# Side-chain edits in a minibinder against a Pseudomonas CbrC family protein

The target is a CbrC family protein from Pseudomonas.

Target sequence: MTTPLPVFTYYPGKVHYIVASSEACVCCGQARGYLYDGTLYTAHTLEGDICPWCIADGSAARRYDGSFHDVYAMGEAGIKPEVLDEIAYRTPGYPTWQDSQWMHHCGDACEFHGDASAEDISEATPATREHWAEYNGMTVEDWSWAAVGYAPGGDTGFYKFVCRGCKQVLLAWDMS

Starting binder sequence: SLDKIILTDRVQRAERLVEKLPGNEKALKILEIKLRRFLERFPGDEERRAKLEKVVAEQRALAN

In silico complex, binder last:
Amino acid sequence: MTTPLPVFTYYPGKVHYIVASSEACVCCGQARGYLYDGTLYTAHTLEGDICPWCIADGSAARRYDGSFHDVYAMGEAGIKPEVLDEIAYRTPGYPTWQDSQWMHHCGDACEFHGDASAEDISEATPATREHWAEYNGMTVEDWSWAAVGYAPGGDTGFYKFVCRGCKQVLLAWDMS
Amino acid sequence: SLDKIILTDRVQRAERLVEKLPGNEKALKILEIKLRRFLERFPGDEERRAKLEKVVAEQRALAN
């Protein structure tokens, strides 16, 4: 009998950094078949990998006095502390070229949905492009320059978030 | 602090990107963004302010 993987409210799809492993979790000592190979920001040195169950219950962040995400901008925007805690301490990181960013909209954190498809970029609405520009301190006229030649997994990263309220697509952006 | 660890890591990753891709306009823009976000949180950091000024000067030179 296998223990089911945790469900992450703000990361509803496959969690990219959760990988099959027979090794024990450095946090709880259990070997439940999966480990997390992403980042946990901490001043402590970890002597191995944590498991996704220790992410979901917050024990890894507590044990290592760490955070998976910077939630400062969400706090400044008035996002509820319960949501800040969930993102910072109980939501796994996602792969990026530079860093992970967590988007918010309509008073809530957004859901992460993986790398944007080429269609997500070519069909990005005016609202999505405007939000992207404001978030990055750029203009909407910069969109075609930033998006030129985009394909998932290439040198340019676009990371898809979806507002849980209005369903607007929001995009984080970086490059390798 | 944890905030400073995170933001320092983000600036350092963007600095490595610019080193890897000298003169790349997108790489410079990414570094500018990370430095501005760092300085919003730590406005008295003179080292990173000087780095931002250098990045902006380089961006202007490439635009001419």
């Amino acid at each position: 009998m296998t223990t089911p993987l945790p469900v992450f409210t703000y990361y509803p799809g496959k969690v990219h950094y959760i990988v099959a492993s027979s090794e024990a979790c450095v946090c709880c000592g259990q070997a439940r078949g999966y480990l997390y190979d992403g980042t946990l920001y901490t001043a402590h040195t970890l002597e191995g990998d944590i498991c996704p169950w220790c992410i979901a219950d917050g024990s890894a962040a507590r044990r290592y006095d760490g955070s998976f995400h910077d939630v400062y901008a969400m706090g400044e925007a008035g996002i509820k502390p319960e949501v800040l805690d969930e993102i910072a301490y109980r939501t796994p990181g996602y792969p990026t070229w530079q860093d992970s960013q967590w988007m918010h909209h309509c008073g809530d954190a957004c859901e992460f949905h993986g790398d944007a498809s080429a269609e997500d970029i070519s069909e990005a609405t005016p609202a999505t492009r405007e939000h992207w520009a404001e978030y990055n301190g750029m203009t909407v006229e910069d969109w075609s320059w930033a998006a030129v030649g985009y394909a998932p997994g290439g040198d340019t990263g676009f990371y898809k978030f979806v507002c849980r309220g209005c369903k607007q697509v929001l995009l984080a952006w970086d490059m390798s | 602090s944890l905030d400073k660890i995170i933001l320092t890591d983000r600036v350092q990753r963007a600095e490595r990107l610019v080193e890897k891709l000298p003169g790349n306009e997108k790489a410079l823009k990414i570094l500018e963004i990370k430095l501005r976000r760092f300085l919003e949180r730590f406005p008295g950091d003179e080292e990173r302010r000087a780095k931002l000024e250098k990045v902006v000067a380089e961006q202007r030179a490439l635009a001419n």

All structures and binding effects described here are computed, and none is measured.

## 1. Design I5V

Binder I5, in helix 1, rests against target A43. Following I5V, the target is predicted to be bound less well than by the incumbent, the best design so far, and the starting sequence stays. V5 makes no lasting contact, while binder L2 loses target S67 and binder D9 no longer lies against target Y41. Valine, one carbon shorter, probably lacks the reach needed in this setting.

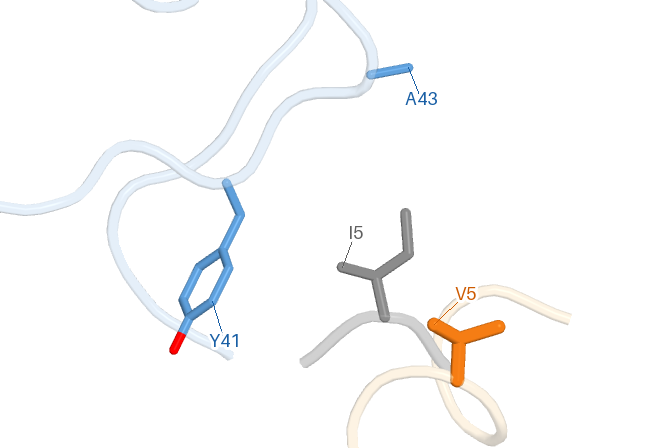
Binder edit I5V is shown with target Y41 and A43, with the old side chain gray, the new one orange and target residues blue. Only one of the repeated predictions is pictured each time, with dashes for its possible hydrogen bonds; the text counts only contacts that most of the models share.

## 2. Design K29R

Binder K29, in helix 2, lies across target M138 and W145. With K29R, the binder's computed hold on the target loosens, and the edit is dropped. R29 keeps M138 but loses W145. Since the positive charge is conserved, shape is the likely cause: lysine's flexible chain may fit beside the tryptophan better than one ending in a broad guanidinium group.

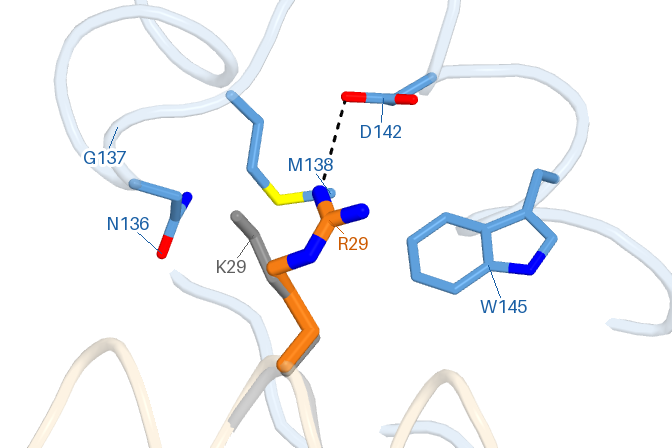
Binder edit K29R is shown with target M138, W145 and nearby residues.

## 3. Design I6L

Binder I6, in helix 1, contacts target Y41 and D70. The I6L variant is predicted to be about equal to the incumbent in binding, so I6 stays. L6 touches the same residues, suggesting that the branching of a side chain this size matters little here. Shifts elsewhere, including a new hydrogen bond from binder R10 to the backbone of target D99 and the loss of binder K34's salt bridge to that residue, have no evident net effect.

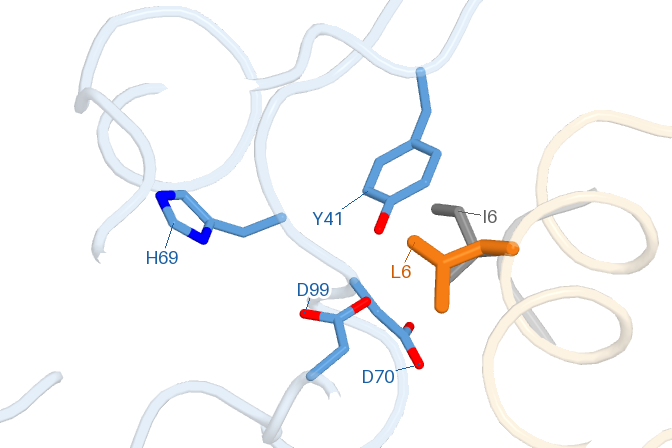
Binder edit I6L is shown with target Y41, H69, D70 and D99.

## 4. Design K26L

Binder K26, in helix 2, touches target W145 and A146 and hydrogen-bonds to the W145 backbone. The K26L variant is expected to bind less avidly than the incumbent and is set aside. L26 contacts target W145 and M175 but cannot form the hydrogen bond, and binder K29 loses W145. Added hydrophobicity apparently fails to replace lysine's polar tip. Binder E40 also approaches the like charge of target E76, which may contribute.

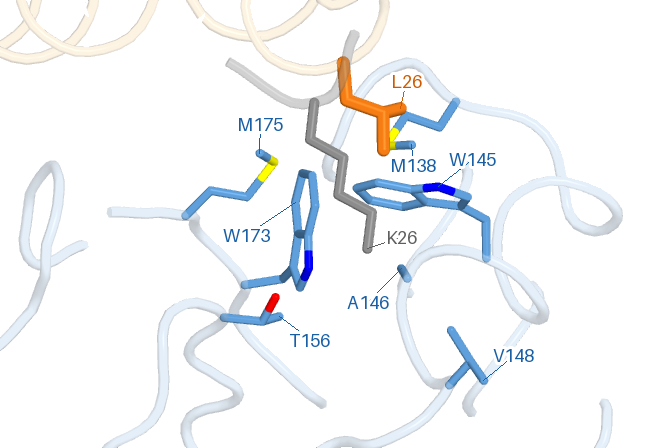
Binder edit K26L is shown with target W145, A146, M175 and surrounding residues.

## 5. Design I30V

Binder I30, in helix 2, sits against the target strand formed by W173, D174 and M175. Carrying I30V, the binder forms a modelled interaction weaker than the incumbent's, and the edit is not kept. V30 touches target Q98 and W173 but loses D174 and M175, and binder R10, R13 and K34 lose polar contacts. Valine is probably too small to cover the strand.

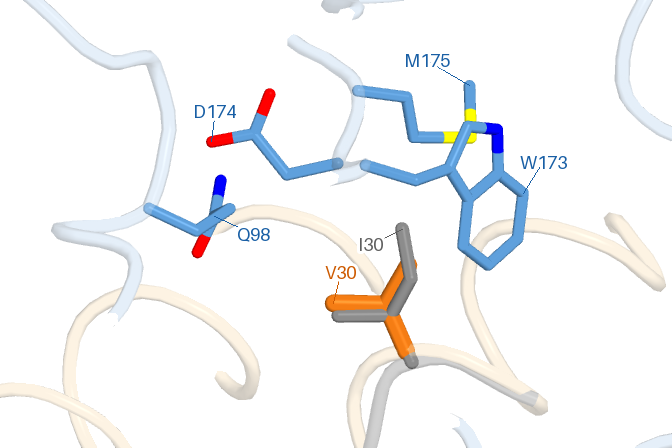
Binder edit I30V is shown with target Q98, W173, D174 and M175.

## 6. Design R41H

Binder R41, in helix 2, forms a salt bridge with target D70 and leans on target Y72. Following R41H, predicted binding is far worse than the incumbent's, so R41 stays. The variant cannot be placed reliably on the target, leaving its contacts unknown. Histidine is shorter and mostly uncharged at neutral pH, so loss of the salt bridge is a plausible but unconfirmed explanation.

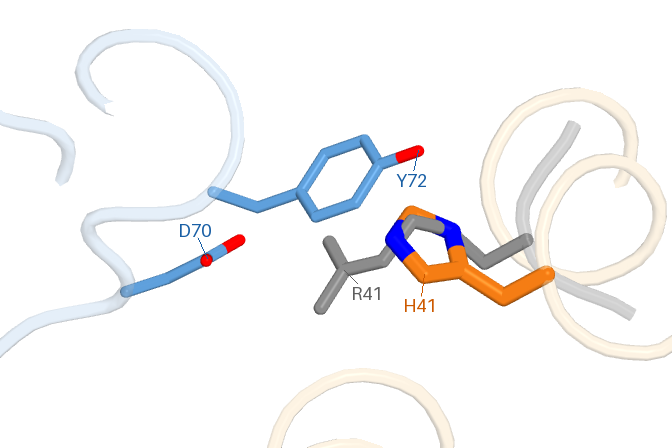
Binder edit R41H is shown with target D70 and Y72.

## 7. Design I30T

Binder I30 spans target W173, D174 and M175. With I30T, the hold on the target is predicted to loosen, and the incumbent stands. T30 leaves the strand and touches only target Q98, while binder K34 shifts from target D99 to Q98. Threonine is about as small as valine and more polar, which supports the inference that this site needs a larger hydrophobic group.

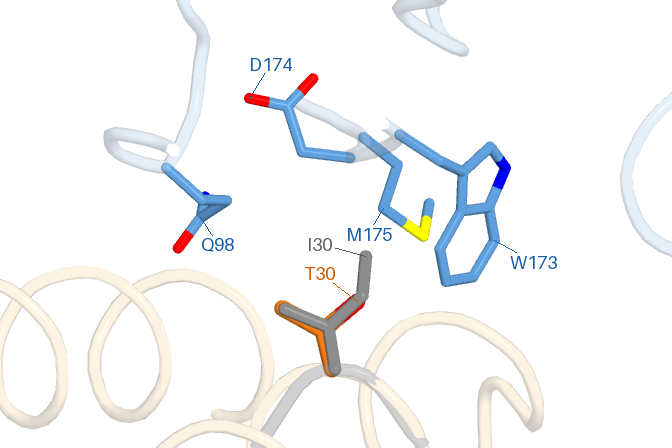
Binder edit I30T is shown with target Q98, W173, D174 and M175.

## 8. Design K34Q

Binder K34, in helix 2, forms a salt bridge with target D99. The K34Q variant is predicted to be a far stronger binder than the incumbent and replaces it. Q34 has no persistent target contact, and binder R13 loses its hydrogen bond to the backbone of target Q98, so the contacts do not explain the gain. One possibility is that lysine, among basic binder neighbours such as R10 and R37, costs more in repulsion and desolvation than its salt bridge returns.

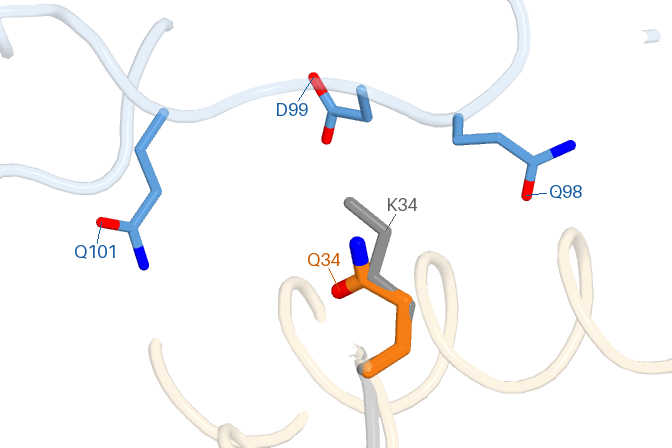
Binder edit K34Q is shown with target Q98, D99 and Q101.

## 9. Design L17Y

In the incumbent, which now carries K34Q, binder L17 of helix 1 touches target M175 and S176. The L17Y variant is expected to bind less avidly than the incumbent and is discarded. Y17 keeps both contacts, and binder R37 gains a hydrogen bond to target N136. However, binder I33 loses N136, and binder A14 loses its backbone hydrogen bond to target Q98. The larger, more polar side chain may disturb how the helices sit.

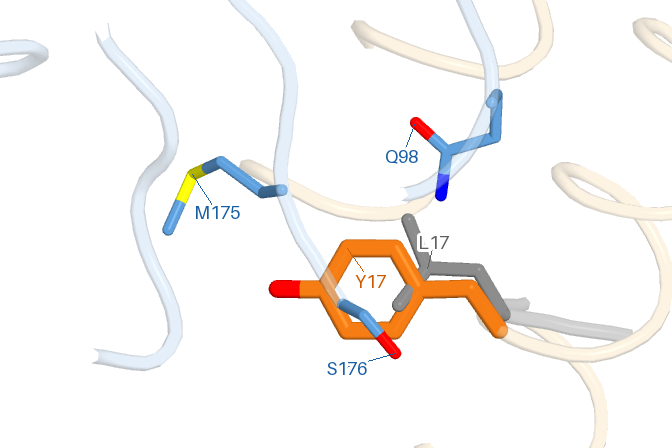
Binder edit L17Y is shown with target Q98, M175 and S176.

## 10. Design R41K

Binder R41 pairs with target D70 and contacts target Y72. Carrying R41K, the binder forms a computed interaction much weaker than the incumbent's, so arginine is retained. K41 still touches Y72 but makes no salt bridge. Taken with R41H, this suggests that positive charge alone is insufficient, and that D70 needs the reach and forked hydrogen-bonding group of arginine.

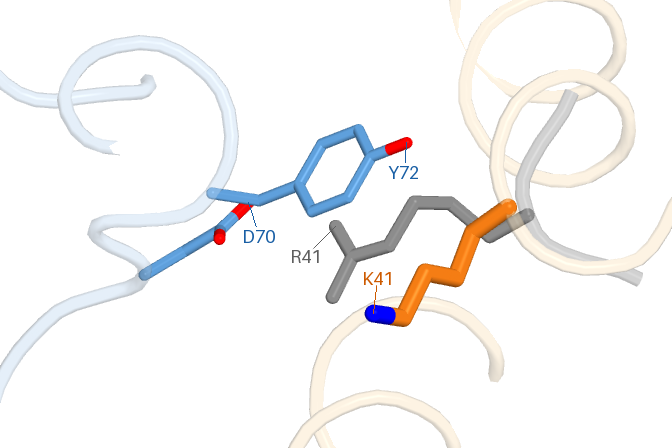
Binder edit R41K is shown with target D70 and Y72.

## 11. Design D9M

Binder D9, in helix 1, touches and hydrogen-bonds to target Y41, and lies near the like charge of target D99. Following D9M, the target is predicted to be bound far less well than by the incumbent, and D9 stays. M9 still lies against Y41 but loses the hydrogen bond. That bond seems to be worth much more than relief from the repulsion with D99.

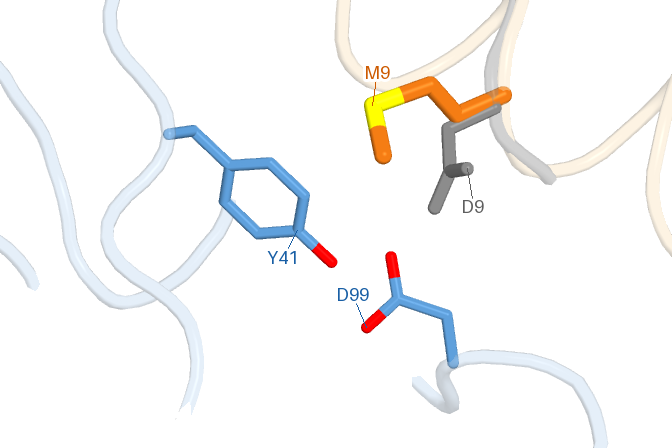
Binder edit D9M is shown with target Y41 and D99.

## 12. Design I6F

Binder I6 rests on target Y41 and D70. With I6F, the predicted hold on the target tightens, and this design becomes the incumbent. F6 keeps both contacts and extends along the target loop to S67, F68 and H69. Binder I5 gains target Y41, and binder R13 hydrogen-bonds to the backbone of target T96. The broad ring probably covers surface that isoleucine and leucine leave open, outweighing losses such as binder R10's salt bridge with target D99.

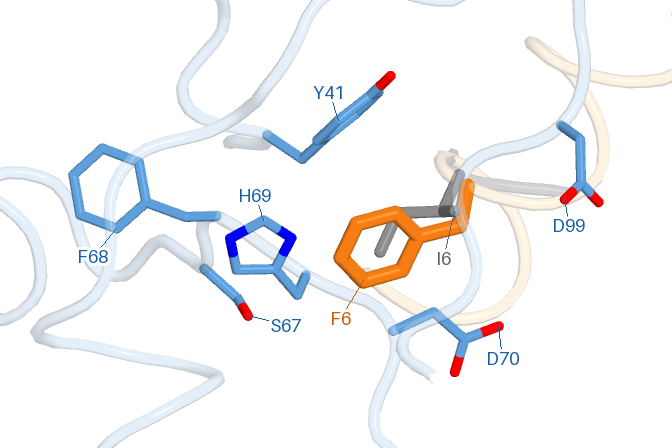
Binder edit I6F is shown with target Y41, S67, F68, H69, D70 and D99.

## 13. Design I5V

With K34Q and I6F in place, binder I5 contacts target Y41 and A43. The I5V variant is predicted to bind about as well as the incumbent, which is retained. V5 only grazes Y41. The same edit is unfavorable in design 1, so its cost depends on context; the neighbouring binder F6 may now secure this end of helix 1 well enough to spare the contact.

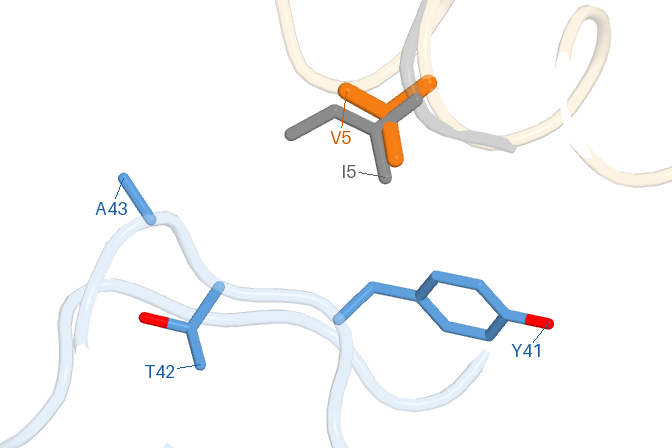
Binder edit I5V is shown with target Y41, T42 and A43.

## 14. Design L17K

Binder L17 lies against target M175 and S176. The L17K variant is expected to bind far less avidly than the incumbent and is not adopted. K17 touches M175 and hydrogen-bonds to the S176 backbone, and binder R13 and K26 gain contacts, so lost contacts do not account for the result. Placing a charge beside methionine may carry a desolvation cost. Both this edit and L17Y point to a preference for a compact nonpolar residue.

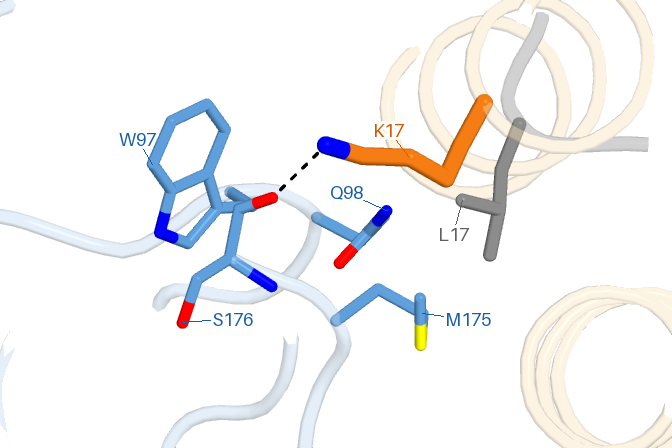
Binder edit L17K is shown with target W97, Q98, M175 and S176.

## 15. Design I30L

Binder I30 now contacts target Q98 as well as W173, D174 and M175. Carrying I30L, the binder forms a modelled interaction that roughly matches the incumbent's, and I30 stays. L30 loses Q98 but covers the same stretch of strand, unlike valine or threonine. Hydrophobic size therefore appears to matter more than branching.

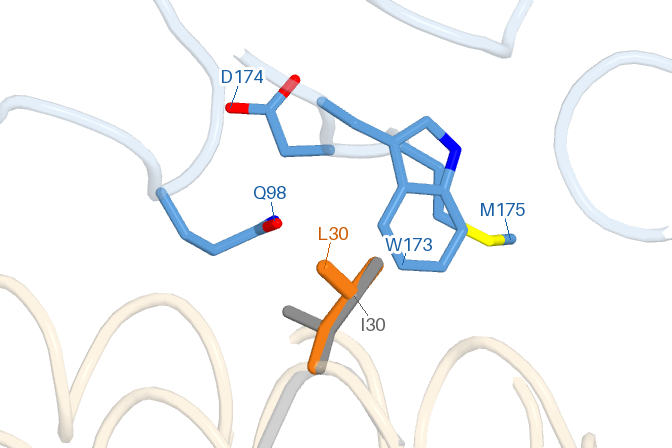
Binder edit I30L is shown with target Q98, W173, D174 and M175.

## 16. Design R10V

Binder R10, in helix 1, hydrogen-bonds to target S100. Following R10V, computed binding is much worse than the incumbent's, and the edit is dropped. V10 touches target D99 but loses the hydrogen bond, and binder F6 loses target S67, F68 and H69. Although binder A14 and L17 regain target Q98, arginine seems to help position helix 1, and its charge probably suits the nearby target aspartates.

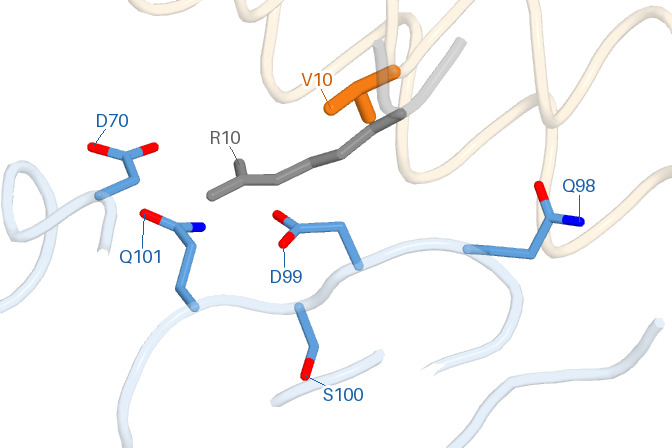
Binder edit R10V is shown with target D70, Q98, D99, S100 and Q101.

## 17. Design R37Y

Binder R37, in helix 2, forms a salt bridge with target D99, touches target Y135 and hydrogen-bonds to its backbone. With R37Y, the hold on the target is predicted to loosen greatly, so the incumbent stands. Y37 keeps the hydrogen bond and touches target Q101, but the salt bridge and the packing against Y135 are gone. Binder R13 also loses target T96. Leaving D99 without a charged partner is a likely cause.

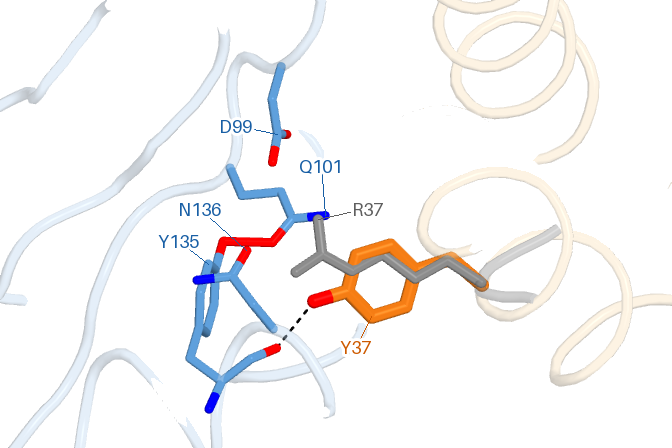
Binder edit R37Y is shown with target D99, Q101, Y135 and N136.

## The best design and the target's preferences

The best design carries I6F and K34Q. It is predicted to bind far better than the starting design, with a confidently modelled interface.

Final binder sequence: SLDKIFLTDRVQRAERLVEKLPGNEKALKILEIQLRRFLERFPGDEERRAKLEKVVAEQRALAN

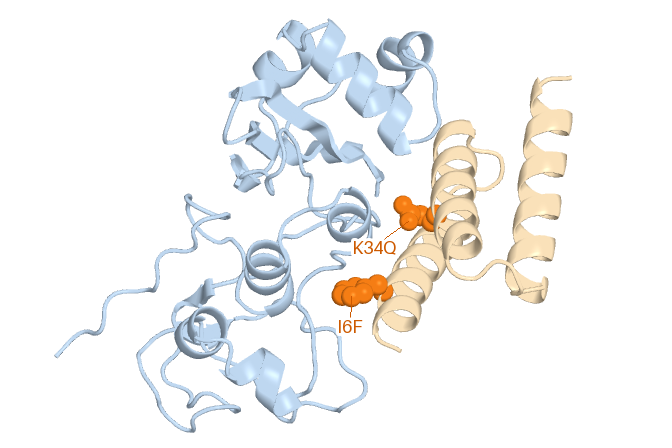
The final complex is shown with the target pale blue, the binder pale orange and the side chains that differ from the start as orange spheres.

The predictions favor arginine at binder positions 10, 37 and 41, facing target S100, D99 and D70 respectively, and aspartate at binder position 9 to hydrogen-bond with target Y41. Every replacement tried at these positions is strongly disfavored, even lysine at 41. Lysine is preferred to the alternatives tried at binder positions 26 and 29, beside target W145. At binder position 34, neutral glutamine is favored over lysine despite the lost salt bridge.

For nonpolar contacts, the predictions favor phenylalanine at binder position 6 along target S67 to D70, leucine at 17 beside target M175, and isoleucine or leucine at 30 over target W173 to M175. Binder position 5 tolerates valine in the improved design, though isoleucine is the safer choice. They argue against shrinking position 30, placing a charge or a bulky polar ring at 17, and trading the polar contacts of positions 9, 10 and 26 for hydrophobic ones.